# Side-chain replacements in a minibinder for a Rieske protein

The target was a Rieske (2Fe-2S) protein from Flavobacteriaceae.

Target sequence: MNFRFQLNLNLPEYNDLQFPGNSYATYNHGVRGVVIYNINNQQYAAFELSDPNHPPSSCSGMTVNGVIASCGCDDNEYNVITGELVDGEGEYTMQPYRVQRSGDLLEVFN

Starting binder: MTFAELKVEILALDPSDREKLGRTLRSLRRAIRASGSNSPEARELASLYIEKLEAAYPDMPEFFERKKARLLALVA

Here is the predicted structure of the unmutated complex.
Amino acid sequence: MNFRFQLNLNLPEYNDLQFPGNSYATYNHGVRGVVIYNINNQQYAAFELSDPNHPPSSCSGMTVNGVIASCGCDDNEYNVITGELVDGEGEYTMQPYRVQRSGDLLEVFN
Amino acid sequence: MTFAELKVEILALDPSDREKLGRTLRSLRRAIRASGSNSPEARELASLYIEKLEAAYPDMPEFFERKKARLLALVA
Repeated sequence: MNFRFQLNLNLPEYNDLQFPGNSYATYNHGVRGVVIYNINNQQYAAFELSDPNHPPSSCSGMTVNGVIASCGCDDNEYNVITGELVDGEGEYTMQPYRVQRSGDLLEVFN
Repeated sequence: MTFAELKVEILALDPSDREKLGRTLRSLRRAIRASGSNSPEARELASLYIEKLEAAYPDMPEFFERKKARLLALVA
């Protein structure tokens, strides 16, 4: 399914995305959420929070602490900068989304 | 977490609590890596956990067999 959404970085909820090295997770988009990481205020990484190595379920959405996404019902953990598995097991990396910044608008899409 | 503590936790696992099952697997894998993978105690814990995992995912045999195989390889 195609999706596209925008974040106004001037809003308090998205303040962390104004600072490189920070991540922000939203559970209103994607299959089970999207994490966005600010690389340098021009480039961003974004990934789907549904654990790609666990059967889809209500608990397979991942939570984010710092730069680590952790599956709610498995031992899998991922680096949200690269999408790569850092603990657990599986063949797949996190599903990436594209990010474009225009001024203070951040657009995330597949 | 020690192997003795993990054994208590694994034995108490409710297969319907998949979140607890996942946290316990993470603890078990970390403990096995820290103490070495070829001990009889590690193999016992793996076998006990696999029984709970099978009960938790009866309708997902490919997922179960993959997790079982990886855990058994860790303690081989």

Nothing here was measured; every structure and outcome is a computed prediction.

## Glutamate in place of Arg18

The binder's Arg18, on helix 2, only grazed the target's Cys59 and Cys73. With glutamate in place, predicted binding was stronger than for the starting design.

Glu18 hydrogen-bonded to the target's His54 and Ser57 and rested against Cys59. Its carboxylate can accept hydrogen bonds, which probably suited these polar neighbours. This variant became the parent sequence, the base for further replacements.

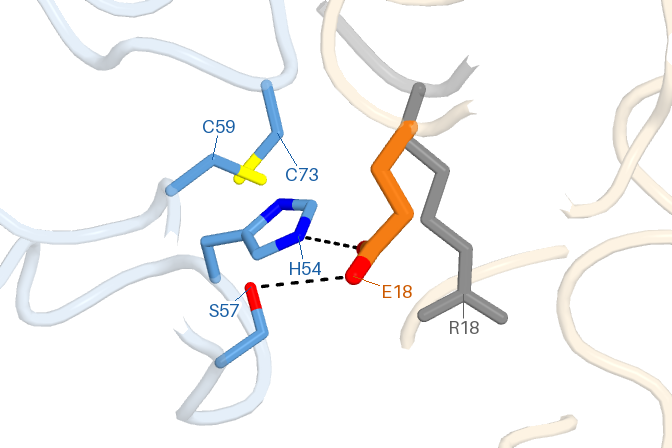
Glutamate (orange) in place of Arg18 (gray), with target His54, Ser57 and Cys59 (blue). The close-ups each come from a single predicted structure, whose polar contacts are dashed; the text follows the consensus of the predictions, so the two can differ.

## Methionine in place of Arg66, alanine in place of Arg70

Both helix 4 arginines lay against the target's Glu89. Arg66 also hydrogen-bonded to the target backbone at Asn53, and Arg70 did so at Gly88 while forming a salt bridge with Asp87. Introducing the pair gave tighter predicted binding, and both were kept.

Met66 and Ala70 retained only the Glu89 contact, so the contacts did not explain the gain, and neither replacement could be credited alone.

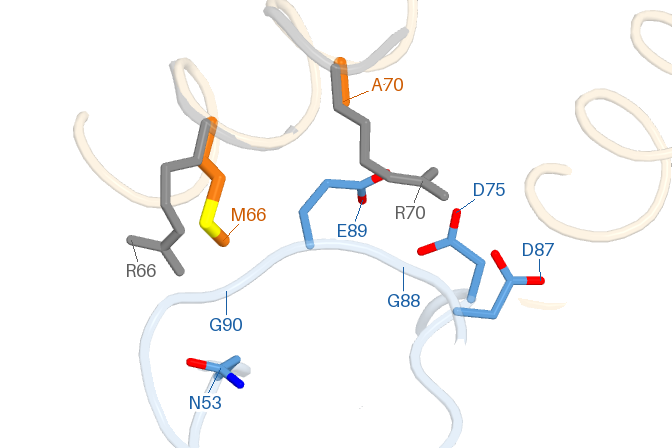
Methionine and alanine in place of Arg66 and Arg70, with target Asn53, Asp87, Gly88 and Glu89.

## Isoleucine in place of Glu18

Glu18 hydrogen-bonded to the target's His54 and Ser57. Next to the parent sequence, the isoleucine variant was predicted to bind far worse.

Ile18 still touched target Cys59, but a hydrocarbon side chain cannot hydrogen-bond, the likely reason for the drop.

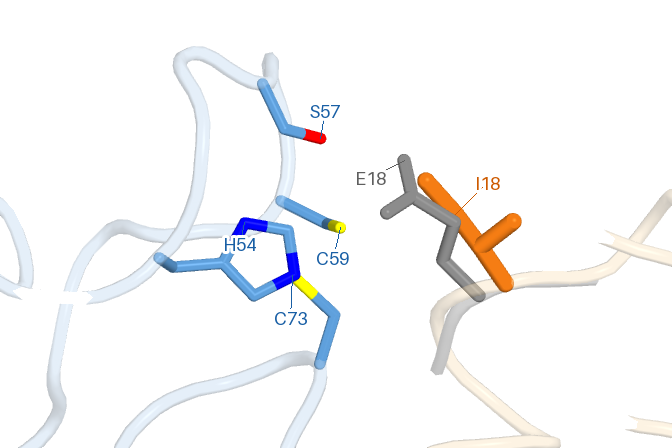
Isoleucine in place of Glu18, with target His54, Ser57 and Cys59.

## Arginine in place of Glu18, aspartate in place of Glu19

While Glu18 engaged the target's His54 and Ser57, neighbouring Glu19 merely brushed target Cys59, Gly72 and Cys73. In the double variant, modelled recognition was much poorer.

Arg18 touched only Cys59, and Asp19 stayed peripheral. The lost hydrogen bonds were a plausible cause, given the first trial, though Asp19 was never tested alone.

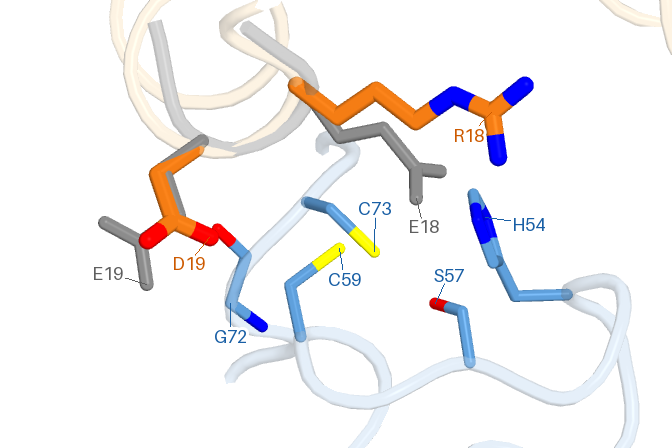
Arginine and aspartate in place of Glu18 and Glu19, with target His54, Ser57, Cys59 and Gly72.

## Phenylalanine in place of Tyr57

Tyr57, in a binder loop, leaned on the target's His54 and hydrogen-bonded to it. Phenylalanine appeared highly detrimental to predicted binding.

Phe57 hardly reached target His54 and Pro55. Since it lacks only tyrosine's hydroxyl, that group's hydrogen bond probably secured the contact.

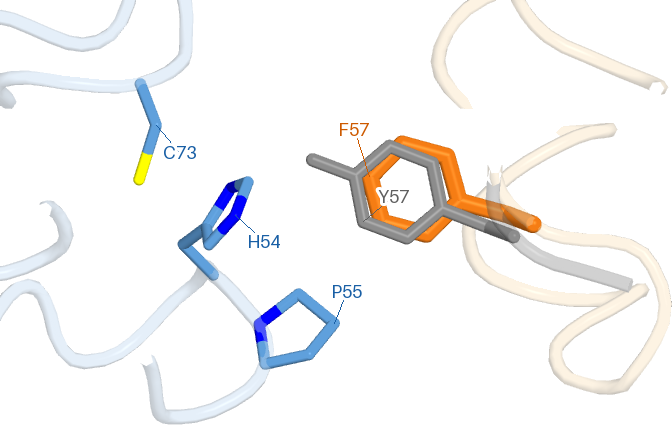
Phenylalanine in place of Tyr57, with target His54 and Pro55.

## Histidine in place of Arg29

Arg29, on helix 2, formed salt bridges with the target's Asp75, Asp87 and Glu89. Histidine sharply weakened the computed affinity.

The variant could not be placed reliably on the target. Shorter and mostly neutral, histidine was presumably a poor partner for this acidic cluster.

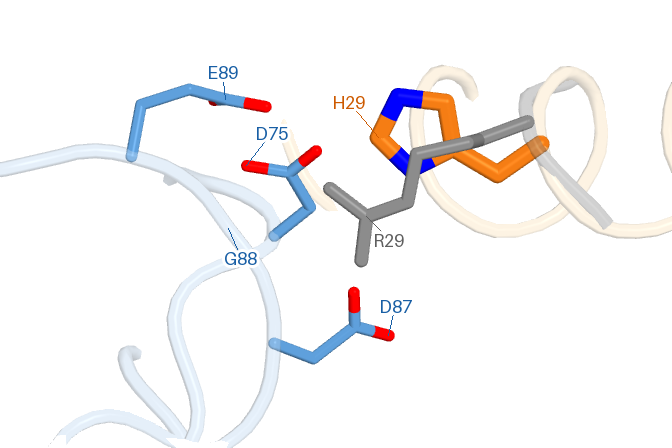
Histidine in place of Arg29, overlaid on the parent's pose, with target Asp75, Asp87 and Glu89.

## Glutamate in place of Ala70

The binder's Ala70 sat against the target's Glu89. With glutamate in place, predicted binding was weaker than for the parent sequence.

Glu70 touched target Gly88 and Glu89 but approached the negative Asp75, and the binder's Lys67 lost its salt bridge to Glu89. Charge repulsion was the likely cost.

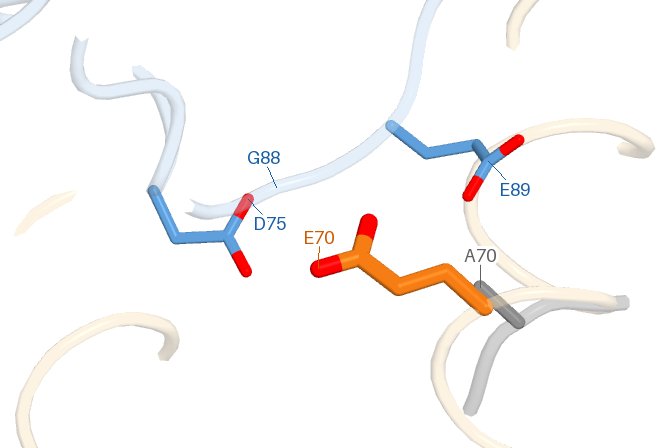
Glutamate in place of Ala70, with target Asp75, Gly88 and Glu89.

## Phenylalanine in place of Leu25, tyrosine in place of Met60

Leu25, on helix 2, contacted the target's Asp75, and the binder's loop residue Met60 met target Pro55. Introducing both aromatics gave looser predicted binding.

Each kept its predecessor's partner, and the binder's Lys67 gained packing against target Glu89, leaving no obvious explanation.

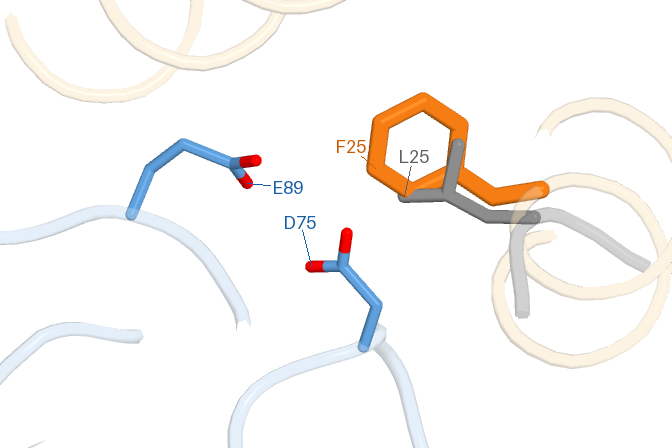
Phenylalanine in place of Leu25, with target Asp75 and Glu89.

## Phenylalanine in place of Leu25 alone

This trial changed only Leu25, beside the target's Asp75. Next to the parent sequence, the variant was predicted to bind far worse.

Phe25 still touched Asp75, although its larger, rigid ring may have fitted awkwardly. The milder loss in the preceding trial suggested that Tyr60 had partly compensated.

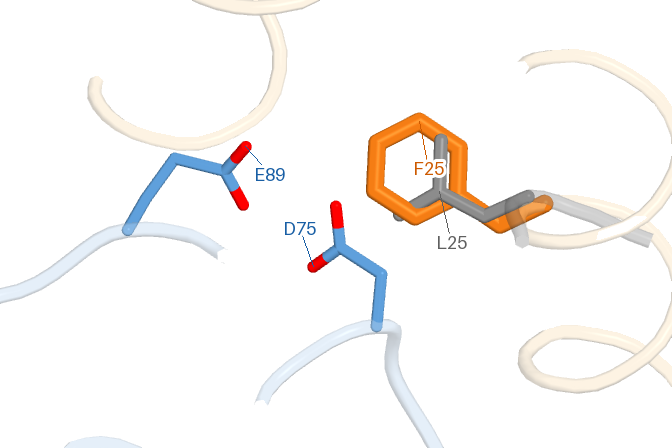
Phenylalanine in place of Leu25, with target Asp75 and Glu89.

## Aspartate in place of Glu18, glutamate in place of Arg26

Glu18 reached the target's His54 and Ser57. Arg26, also on helix 2, hydrogen-bonded to the target backbone at Cys71 and Asp74, touched Asp75 and paired with Glu77. In this variant, modelled recognition was much poorer.

No dependable binding arrangement emerged. Asp18 may have been too short, or Glu26 repelled by the target's acids; the trial could not separate these effects.

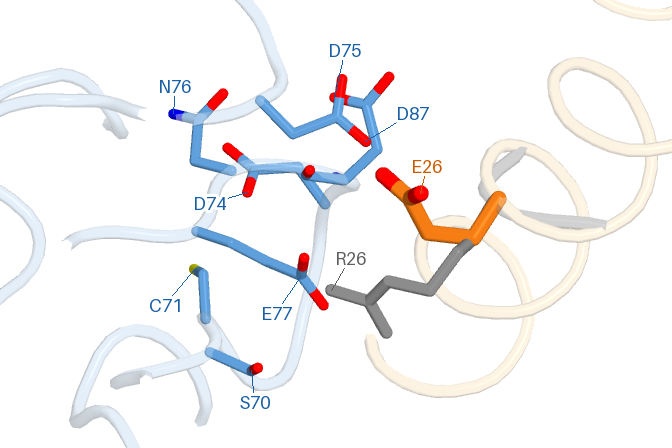
Glutamate in place of Arg26, overlaid on the parent's pose, with target Cys71, Asp74, Asp75 and Glu77.

## Glutamine in place of Phe63

Phe63, on helix 4, lay against the target's His54 and Pro55. Glutamine appeared strongly detrimental to predicted binding.

Gln63 kept only Pro55, and the binder's Tyr57 lost its hold on His54. The ring probably both covered this patch and supported the tyrosine.

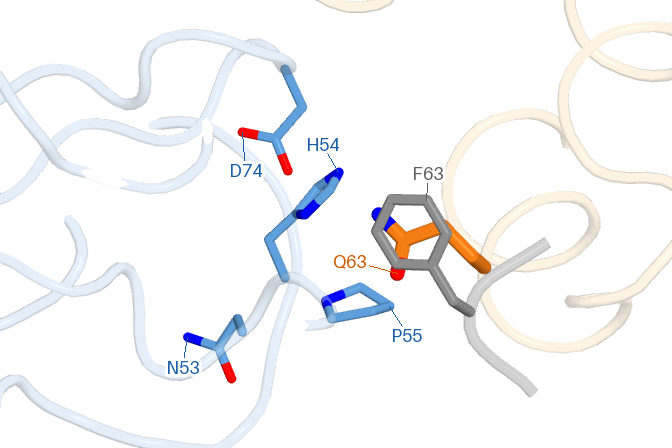
Glutamine in place of Phe63, with target His54 and Pro55.

## Isoleucine in place of Tyr57

Tyr57 offered the target's His54 a ring and a hydroxyl. Isoleucine greatly weakened the expected affinity.

Ile57 found no lasting partner. Although the binder's Phe63 gained contact with target Asp74, Lys67 lost its salt bridge there and Arg29 stopped packing against target Asp75. Removing tyrosine apparently unsettled the wider interface.

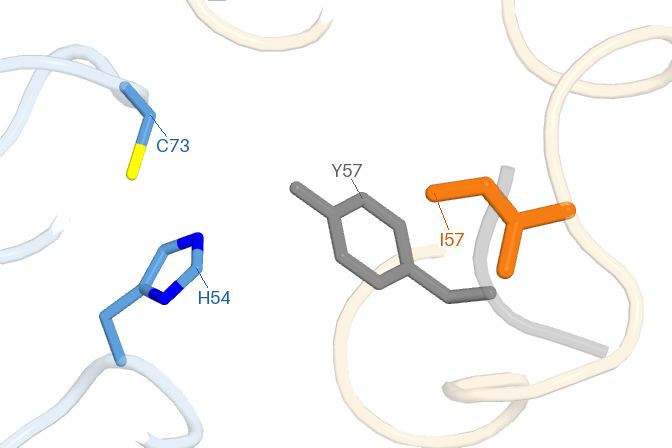
Isoleucine in place of Tyr57, with target His54 and Cys73.

## Histidine in place of Met60

Met60 rested on the target's Pro55 in the parent sequence, unchanged since the second trial. With histidine in place, predicted binding was stronger, and the replacement was carried forward.

His60 kept that contact, while the binder's Arg26 gained a hydrogen bond to the backbone of target Asn76. A flat ring may suit proline's surface, consistent with the earlier hint from Tyr60.

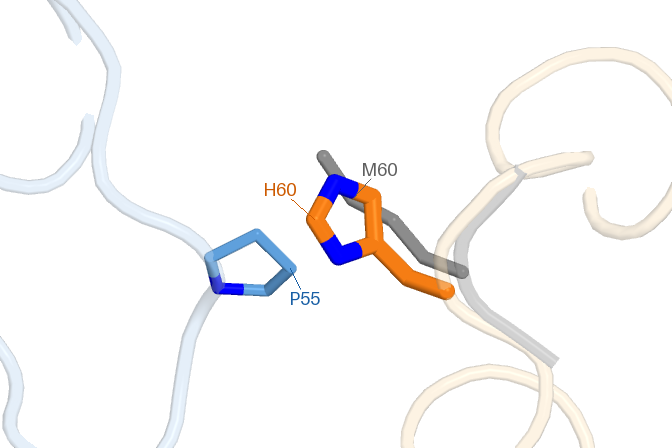
Histidine in place of Met60, with target Pro55.

## Lysine in place of Arg26, tyrosine in place of Phe63

Arg26 now bonded to the target backbone at Cys71, Asp74 and Asn76 and paired with Glu77, while Phe63 covered target His54 and Pro55. Introducing both replacements left predicted binding about steady, and neither was kept.

Lys26 touched only target Asp75. Tyr63 preserved the ring's contacts, reached target Asn53 and hydrogen-bonded to Asp74. These changes might have offset each other, or each mattered little.

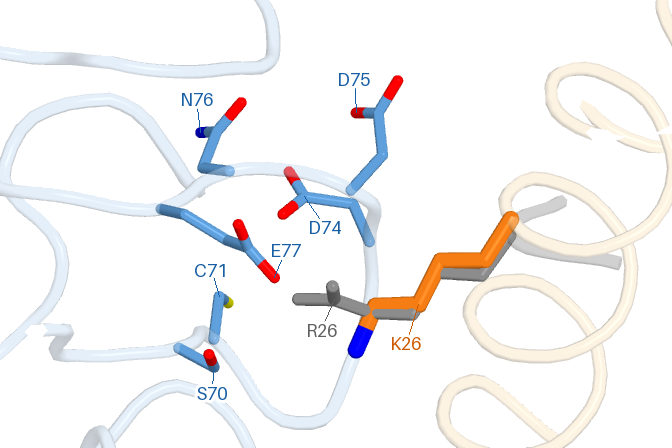
Lysine in place of Arg26, with target Cys71, Asp74, Asp75, Asn76 and Glu77.

## Glutamate in place of Arg26, tryptophan in place of Tyr57

Arg26 engaged the target's backbone and Glu77, and Tyr57 met target His54 and Pro55. Next to the parent sequence, this variant was predicted to bind far worse.

Its position on the target was uncertain. Both variants containing Glu26 fared badly, consistent with charge repulsion, but losing Tyr57 could also have sufficed.

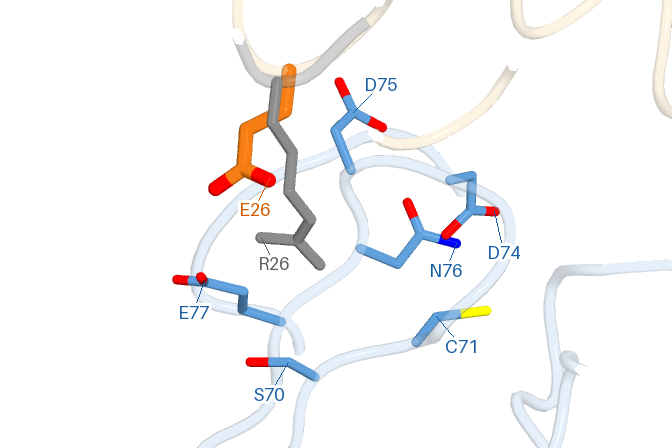
Glutamate in place of Arg26, with target Asp74, Asp75 and Glu77.

## Glycine in place of Ala70

The binder's Ala70 touched the target's Glu89. In the glycine variant, modelled recognition was essentially intact.

Gly70 scarcely reached Glu89, suggesting that this contact contributed little. The parent sequence kept alanine.

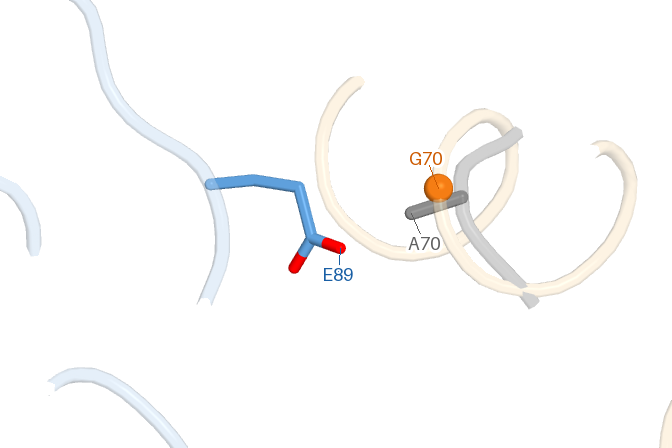
Glycine in place of Ala70, with target Glu89.

## Lysine in place of Arg26 alone

This trial changed only Arg26, with its bonds to the target's backbone and Glu77. Lysine appeared inconsequential for predicted binding and was not adopted.

Lys26 hydrogen-bonded to the backbone of target Cys71 and touched Asp75, without the salt bridge. Positive charge perhaps mattered more than arginine's exact contacts.

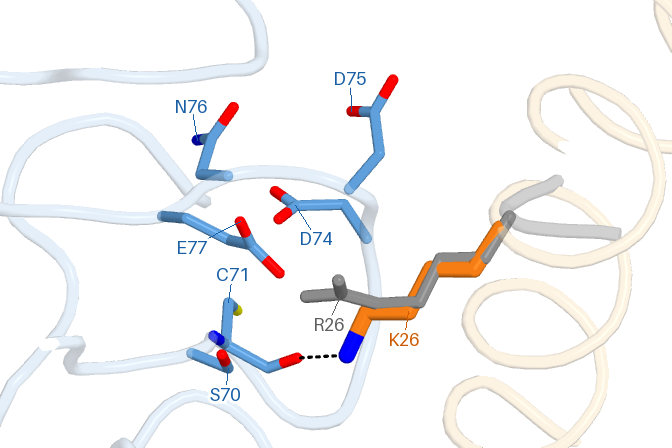
Lysine in place of Arg26, with target Cys71, Asp75 and Glu77.

## Phenylalanine in place of Leu25, with His60 present

Leu25 still lay against the target's Asp75 in the updated parent sequence. Phenylalanine again sharply weakened the computed affinity.

Phe25 kept that contact and the binder's Lys67 gained packing against target Glu89, but Glu18 lost its hydrogen bond to target His54. The added bulk may have nudged helix 2.

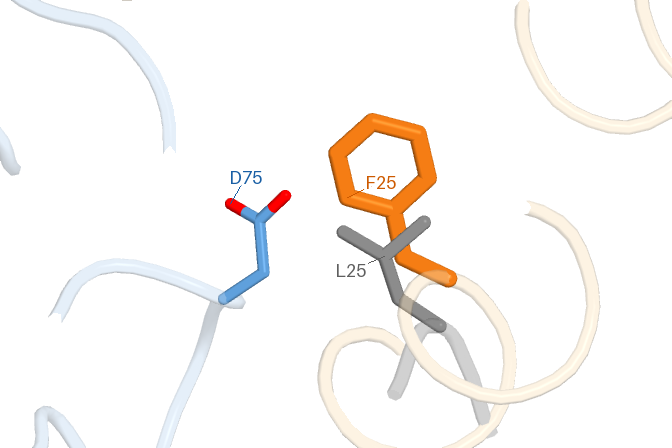
Phenylalanine in place of Leu25, with target Asp75.

## What this target wants from a binder

The best design carried glutamate in place of Arg18, histidine in place of Met60, methionine in place of Arg66 and alanine in place of Arg70. It was predicted to bind far better than the starting binder, through a confidently modelled interface.

Final sequence: MTFAELKVEILALDPSDEEKLGRTLRSLRRAIRASGSNSPEARELASLYIEKLEAAYPDHPEFFEMKKAALLALVA

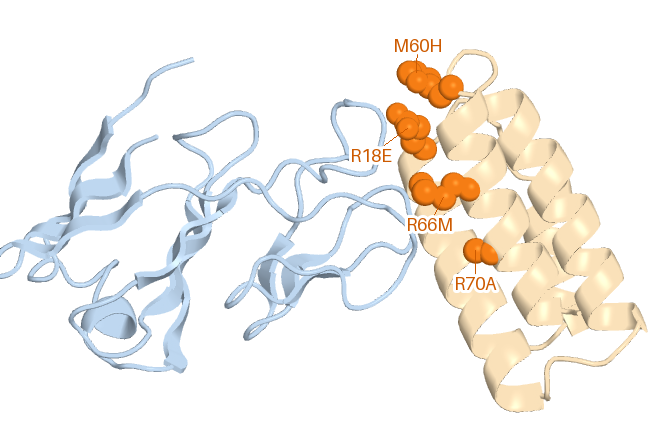
The final complex, with the target pale blue, the binder pale orange and the changed side chains as orange spheres.

Around the target's His54, Pro55 and Ser57, the predictions favored hydrogen bonds and rings: glutamate at binder position 18, tyrosine with its hydroxyl at 57, histidine at 60 and an aromatic side chain at 63.

Facing the target's acidic Asp74, Asp75, Glu77, Asp87 and Glu89, they favored positive charge, with arginine at binder position 29 and arginine or lysine at 26. The binder's Arg33 and Lys67 also formed salt bridges but were never varied. Arginine was not preferred everywhere, however: Met66 and Ala70 together outperformed it, and glycine was tolerated at 70.

The predictions argued against phenylalanine in place of the binder's Leu25, against giving up Glu18, Arg29, Tyr57 or the ring at 63, and against glutamate at 70 and probably at 26.